The target is bacterial phosphopantetheine adenylyltransferase: MKIAVYPGSFDPITKGHLDIIERATKVFDKVIVCVMVNSSKNYLFTCKERVEMINECLNGMEKVEVDSYDGLLIDYVRMRNSNIIVKGLRAFLDFEYEFQMALTNKHLDNEIETFFMITSNKHSYISSTLVKELVKYQGDVSDFIPKNVENAIHKKYEEGCKK

The starting design is a 93-residue minibinder: MSELERLKRLLELVYLVYVSWFEDEEDRAEFRRLGERAKAAKSLGEVAEIAREIIELLERAIPKMGNPIHRAQARSLLEFMRQFYEYAKELAQ

This is the structural model for those sequences.
């Protein structure tokens, strides 16, 4: 049984992330989508909110589990009986950073490997940062995120605007 | 950093990240030789040629891989190298 861990902030999850998850299930027997906690970052959504939104998006996908973890990624991967980290590559700018991270993780635990998936052209422009920026300026994000996520992010920015 | 230096660095990172995914020792040795040529490259044309040779190596290696996860990773690298090659070739013009 080959288990892969797909880590990320998912703040929020996007159609680009969902594309990677779906394609990973064609390679691995199980995919764990893991919301990583980083206390030094300001998130739009709480960890609980992010896990809930991802679960809603993935309802009915038997090969996928959603989890969260506060700690070192490599420790989590081993705890879940995996040695595979899945990462998406969207553009050339992603490559250098992601390749360096893969080498760092391999240095810390030489049995850990990083499996890269190249995003399709139609999803290569999607990021959580772009989505948040578009919503701030009242742009249409329906092509980039699932409907449940769109509803949630709209409510977040309306609440913030009311102060 | 120049575009030549950036692309050479990317090829070095490609070698370091992906060498462990080759199953066949002769293919792994050829990949290492191409990584060494990348360090010595002095032009974008040389970088593009090295990228083309990596593509050809992957096309030969993938059918020989017994592990389906290794094959999937190698196919992902092949797609990346094809984009890299076209980019390097355009810059070399």
């Amino acid at each position: 049984m080959k288990i892969a861990v797909y880590p990320g902030s998912f703040d929020p999850i996007t159609k680009g992330h969902l594309d990677i998850i779906e394609r990973a299930t064609k390679v691995f027997d199980k995919v764990i989508v893991c919301v990583m906690v980083n206390s030094s970052k300001n998130y739009l959504f709480t960890c609980k909110e992010r896990v809930e939104m991802i679960n809603e998006c993935l309802n009915g996908m038997e090969k996928v589990e959603v989890d969260s973890y506060d700690g070192l990624l490599i420790d989590y991967v081993r705890m879940r009986n995996s040695n595979i980290i899945v990462k998406g590559l969207r553009a050339f700018l992603d490559f250098e950073y992601e390749f360096q991270m893969a080498l760092t993780n391999k240095h810390l635990d030489n049995e850990i490997e990083t499996f890269f998936m190249i995003t399709s052209n139609k999803h290569s422009y999607i990021s959580s940062t772009l989505v948040k920026e578009l919503v701030k300026y009242q742009g249409d994000v329906s092509d980039f995120i699932p409907k449940n996520v769109e509803n949630a992010i709209h409510k977040k920015y309306e609440e913030g605007c009311k102060k | 950093m120049s575009e030549l230096e950036r692309l050479k660095r990317l090829l070095e990172l490609v070698y370091l990240v992906y060498v462990s995914w080759f199953e066949d020792e002769e293919d792994r040795a050829e990949f290492r030789r191409l990584g060494e040529r990348a360090k010595a490259a002095k032009s974008l044309g040389e970088v593009a040629e090295i990228a083309r040779e990596i593509i050809e190596l992957l096309e030969r290696a993938i059918p020989k891989m017994g592990n389906p996860i290794h094959r999937a990773q190698a196919r992902s690298l092949l797609e990346f190298m094809r984009q890299f090659y076209e980019y390097a070739k355009e810059l070399a013009q």

The site is a largely nonpolar patch on the target, formed by the helical residues F92, F95, E96, F99 and L103, a strand running from E113 to I118, and nearby K2, V27 and F28. The binder covers it with helices 1 and 4. Every structure and outcome here is computed, and none has been measured. Each mutant is built on and compared with the reference, the best design so far. Mutations always refer to the binder.

Is the binder weaker or stronger with L16Q+V17L+F84Y?

Prediction: Neither. In helix 1, Q16 still lies against target L103, while the longer L17 gains target A102 and loses F116. In helix 4, Y84 keeps the contact with target F92. Binder R9 trades packing on E96 for a hydrogen bond to Q100, and binder Y18 leaves F99. Gains and losses may cancel, and the starting design remains the reference.

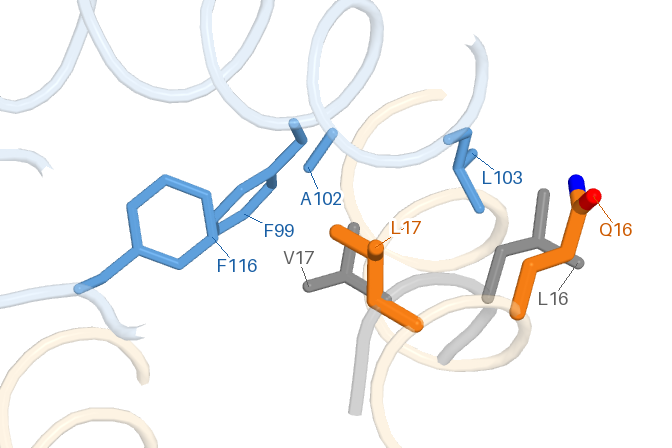
V17L and L16Q beside target F99, A102, L103 and F116, with old side chains gray, new ones orange and target residues blue. Only one of the repeated predictions is pictured each time, with dashes for its possible hydrogen bonds; a bond that most other predictions lack is treated as absent in the text.

What would you expect A40R+F84Y to do to binding, if anything?

Prediction: Probably nothing. Position 40, in helix 2, makes no lasting contact with the target as alanine or arginine. Y84 meets target F92 as phenylalanine does, so the ring seems to serve with or without a hydroxyl. Neither mutation is kept.

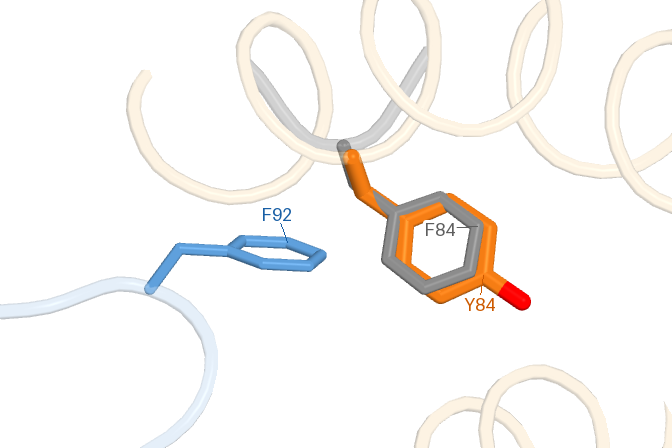
F84Y beside target F92.

Is L13I+Y18F+I69Y tolerated without loss of affinity?

Prediction: No, much affinity is lost, and the binder cannot be placed reliably. In the reference, L13 and Y18 of helix 1 both touch target F99, and I69 of helix 4 sits against target K2, F28 and F115. A bulky tyrosine may crowd that corner, or the branching of I13 may fit poorly, but the effects cannot be separated.

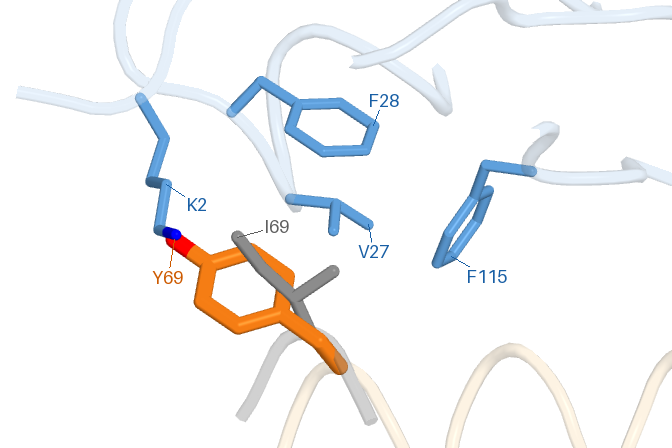
I69Y beside target K2, V27, F28 and F115.

Should I expect I69K+E79D to boost binding?

Prediction: No, expect a steep decline, with no dependable model of the complex. Lysine would bring a positive charge close to target K2 and to the rings of F28 and F115, where isoleucine offers a nonpolar surface. That seems the likelier cause, since E79, also in helix 4, only grazes target I118.

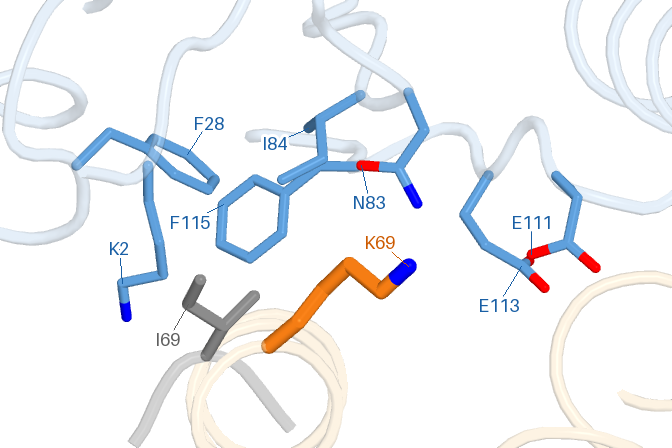
I69K among target residues including K2, F28, E113 and F115.

Does I69V+F80P+Y87V make the binder weaker or stronger?

Prediction: Much weaker, with no trustworthy bound arrangement. All three positions lie in helix 4. Valine trims the side chain facing target F28 and F115, while the other mutations remove the F80 ring from target F92 and F95 and the Y87 ring from F92. Proline also disrupts helical hydrogen bonding, making F80P the main suspect, though it is not tested alone.

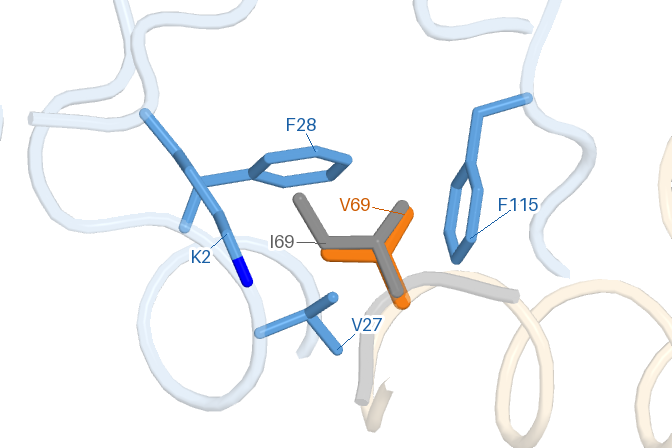
I69V beside target K2, V27, F28 and F115.

What would you expect from L13V?

Prediction: Probably weaker binding. Binder L13 spans target E96 and F99. The shorter valine keeps F99 and picks up L103 but loses E96, and binder R9 stops packing against E96 as well. Leucine's reach, and perhaps its greater preference for helices, appears to suit this position, so it stays.

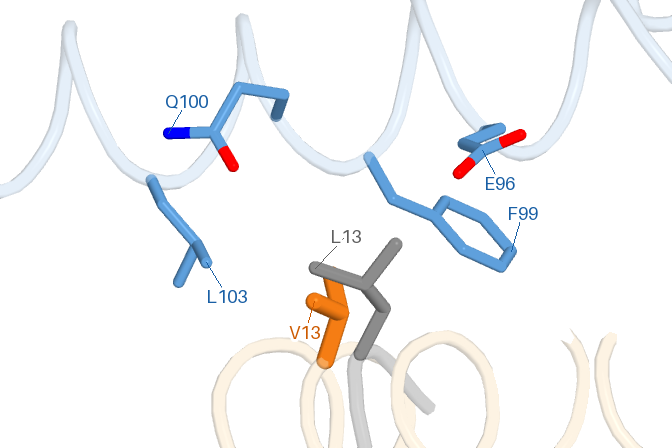
L13V beside target E96, F99, Q100 and L103.

Can the binder take R9Y+Q73L+F84Y without losing affinity?

Prediction: No, the loss is large, and no convincing complex emerges. Tyrosine cannot reproduce the salt bridge from binder R9 to target E96. Nor can leucine make the side-chain hydrogen bonds from binder Q73 to the backbone of target T114 and F116. F84Y has appeared in two neutral mutants, so the loss probably comes from one or both polar anchors.

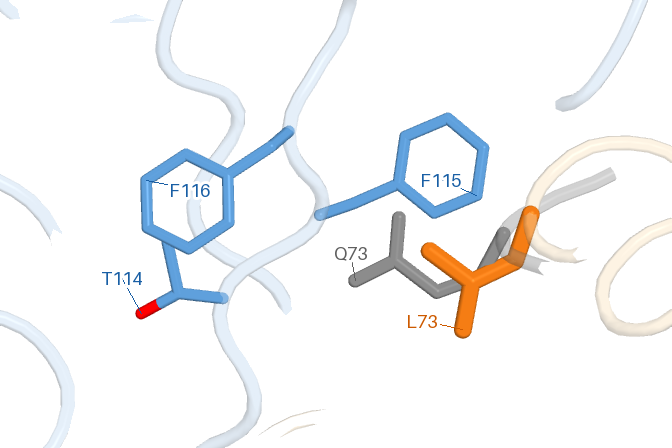
Q73L beside target T114, F115 and F116.

Should I expect a boost from V14A+N67D+I69V?

Prediction: Yes, a boost is likely. Loop residue 67, which has no stable contact as asparagine, forms a salt bridge with target K2 as aspartate. V69 keeps target K2, F28 and F115 and adds V27. The smaller A14 still touches target F99, and binder Q83 now meets F92.

Charge pairing and a closer fit could both contribute. The result also suggests that I69V is not what undermines the proline mutant. This design becomes the reference.

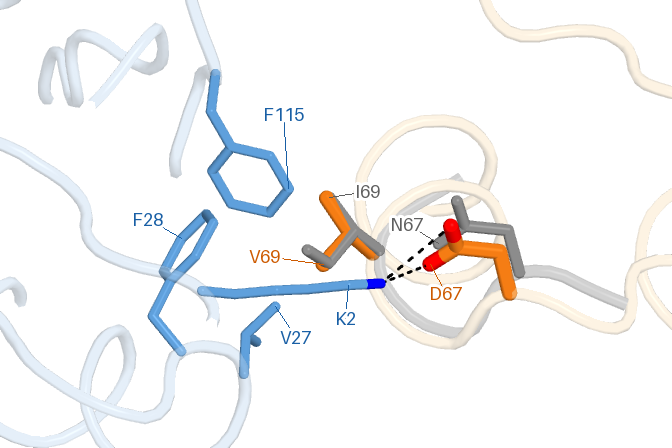
I69V and N67D beside target K2, V27, F28 and F115.

Weaker or stronger: the binder with Y18H+A72F+Q83N?

Prediction: Far weaker, and its position on the target becomes uncertain. Binder A72, in helix 4, rests against target V27 and F115, where a phenyl ring may have no room. Histidine also makes position 18 more polar beside target F99, and asparagine shortens the reach from position 83 to F92. Crowding is plausible, but any of the three could contribute.

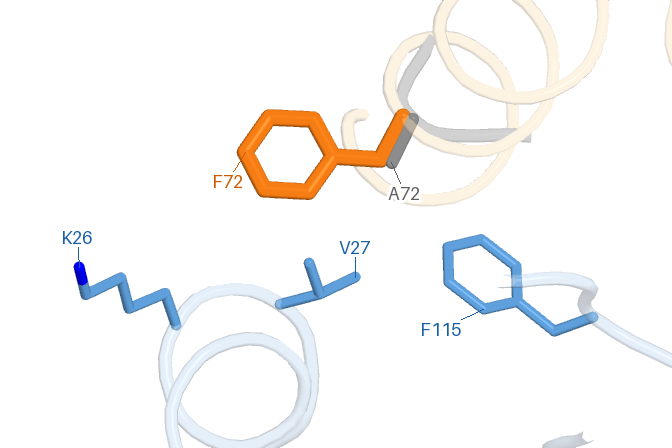
A72F beside target K26, V27 and F115.

What, if anything, would S76T do to the strength of binding?

Prediction: Probably strengthen it. Binder S76, in helix 4, hydrogen-bonds to the backbone of target F116. Threonine preserves that bond and adds packing against F116 and I118. As this is the only mutation, the gain is its own, presumably because the extra methyl group fills space while the hydroxyl keeps its partner. T76 joins the reference.

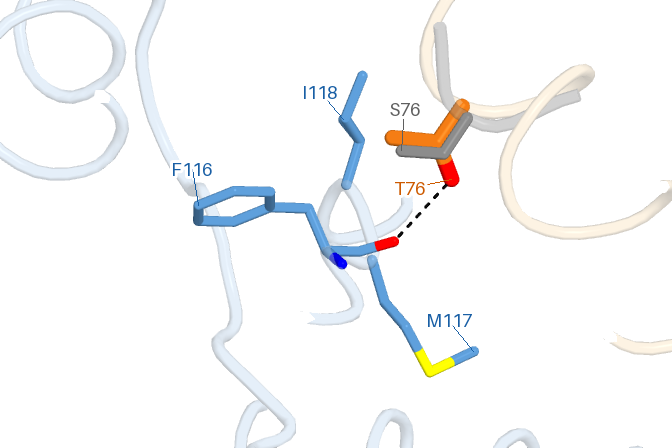
S76T beside target F116, M117 and I118.

Is affinity preserved with Q73N+T76Q?

Prediction: No, affinity is lost. The shorter N73 still touches target F115 but gives up the backbone hydrogen bonds to T114 and F116. The longer Q76 leaves F116, instead lying against target F115 and M117 and bonding to the backbone of I118. Side-chain length seems to matter along this strand, since neither residue now holds F116. The reference is unchanged.

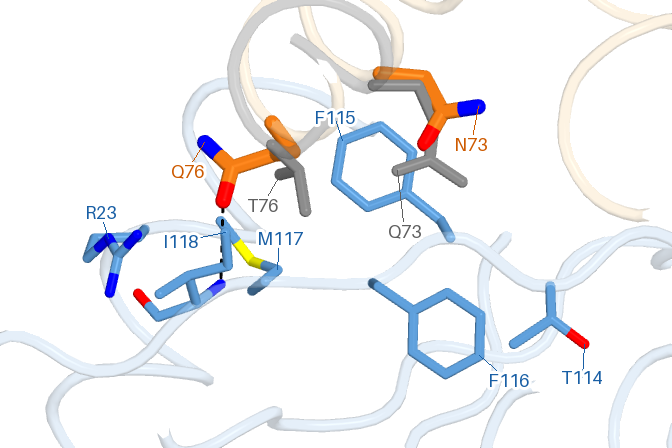
T76Q and Q73N beside the target strand from T114 to I118.

Is A74I+Q83M likely to boost binding?

Prediction: Yes, a boost is likely. Both positions are in helix 4. Q83 touches target F92, whereas the flexible, nonpolar methionine reaches F95 too, a good chemical match for these rings. I74, like A74, has no persistent target contact. M83 offers the more direct explanation, though I74 could help within the binder. Both are carried forward.

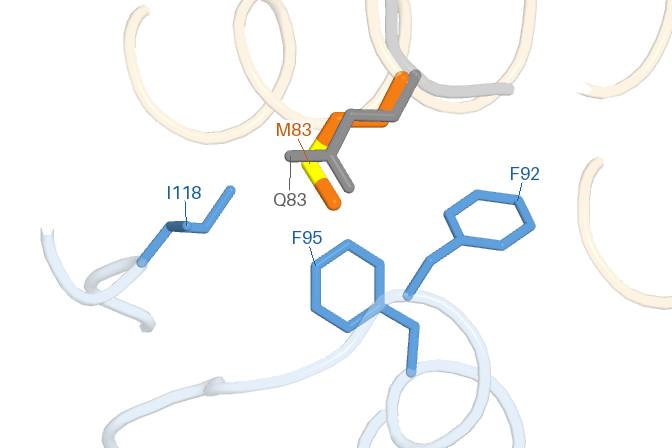
Q83M beside target F92, F95 and I118.

Is binding weaker or stronger with E79L?

Prediction: Weaker. Binder E79 now packs against target I118, and leucine does the same, so the contacts do not explain the decline. A more hydrophobic side chain is not automatically an improvement, even next to a nonpolar partner. E79 stays.

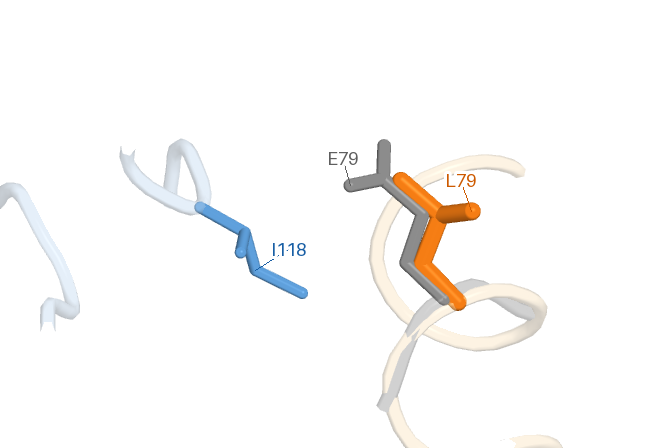
E79L beside target I118.

What would you expect V17L+Y18L+Y87E to do to binding?

Prediction: Probably strengthen it. L17 adds target A102 while keeping F99, L103 and F116. L18 moves from target F99 to F116, and E87 still touches F92 despite having no ring. Binder L7 gains F92 and binder M83 gains I118, while E79 leaves I118 and Q73 loses its hydrogen bond to T114.

Helix 1 may be settling more snugly onto the nonpolar patch. V17L also appears in a neutral mutant, so it cannot be credited alone. All three mutations enter the reference.

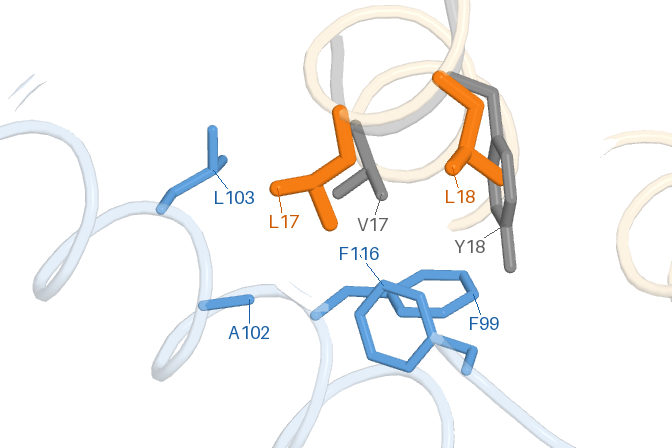
V17L and Y18L beside target F99, A102, L103 and F116.

Is L16Q tolerated without loss of affinity?

Prediction: Yes, with affinity about unchanged. Glutamine lies against target L103 as leucine does, suggesting that this contact does not need a fully nonpolar side chain. The salt bridge between binder D67 and target K2, absent from the current reference, reappears without a clear benefit. L16 is retained.

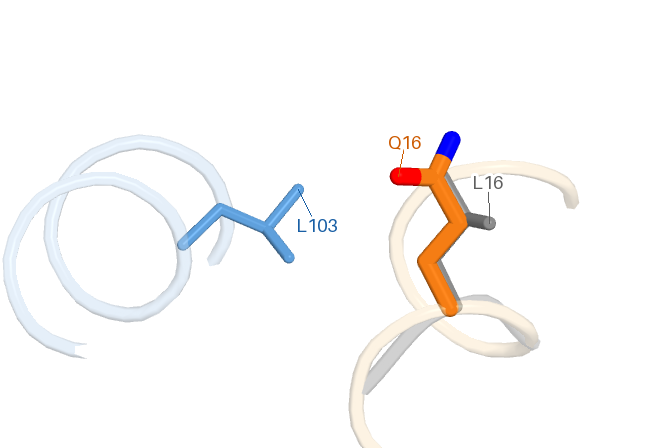
L16Q beside target L103.

Should I expect L16Q+L58V+G66K to boost binding?

Prediction: No, expect no change. Q16 again keeps target L103. Position 58 in helix 3 and position 66 in a loop make no regular target contact before or after mutation. Target I118 exchanges binder M83 for E79 as a partner, apparently an even trade. The reference stands.

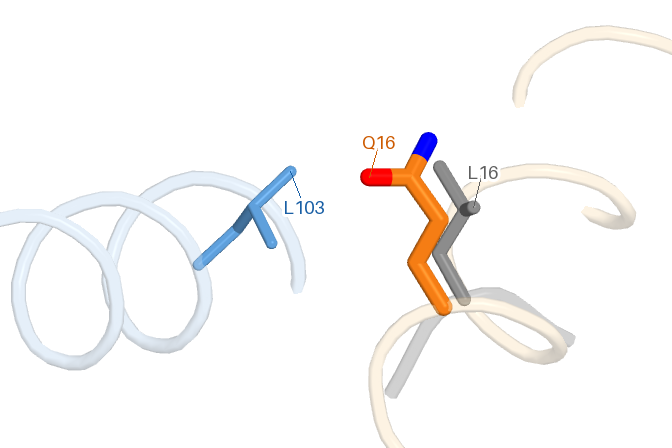
L16Q beside target L103, in the mutant that also carries L58V and G66K.

The best design overall carries V14A+V17L+Y18L+N67D+I69V+A74I+S76T+Q83M+Y87E. It is predicted to bind far better than the starting design, and its interface is modelled with confidence: MSELERLKRLLELAYLLLVSWFEDEEDRAEFRRLGERAKAAKSLGEVAEIAREIIELLERAIPKMGDPVHRAQIRTLLEFMRMFYEEAKELAQ

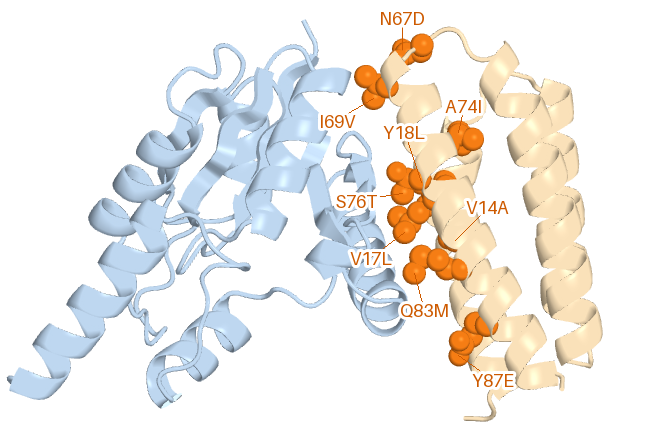
The whole final complex, with the target pale blue, the binder pale orange and the side chains that differ from the start as orange spheres.

What does this target want from a binder?

The predictions favor broad nonpolar coverage of target F92, F95, F99 and L103. Helix 1 supplies leucines at 7, 10, 13 and 17, a small A14, and L18 reaching across to target F116. Helix 4 supplies F80, M83 and an aromatic ring at 84. Binder positions 16 and 87 can be polar.

The favored designs also keep precise polar anchors. Binder R9 pairs with target E96, while Q73 and T76 hydrogen-bond to the backbone of target F116, with threonine adding packing of its own. Near target V27, F28 and F115, they use compact nonpolar residues, V69 and A72. Binder D67 can pair with target K2, although that salt bridge comes and goes.

The predictions argue against valine at binder position 13 and leucine at 79. With less certainty, because these changes come in combinations, they also argue against bulky rings at 69 or 72, positive charge at 69, proline within helix 4, and replacements that remove the polar anchors at 9, 73 and 76.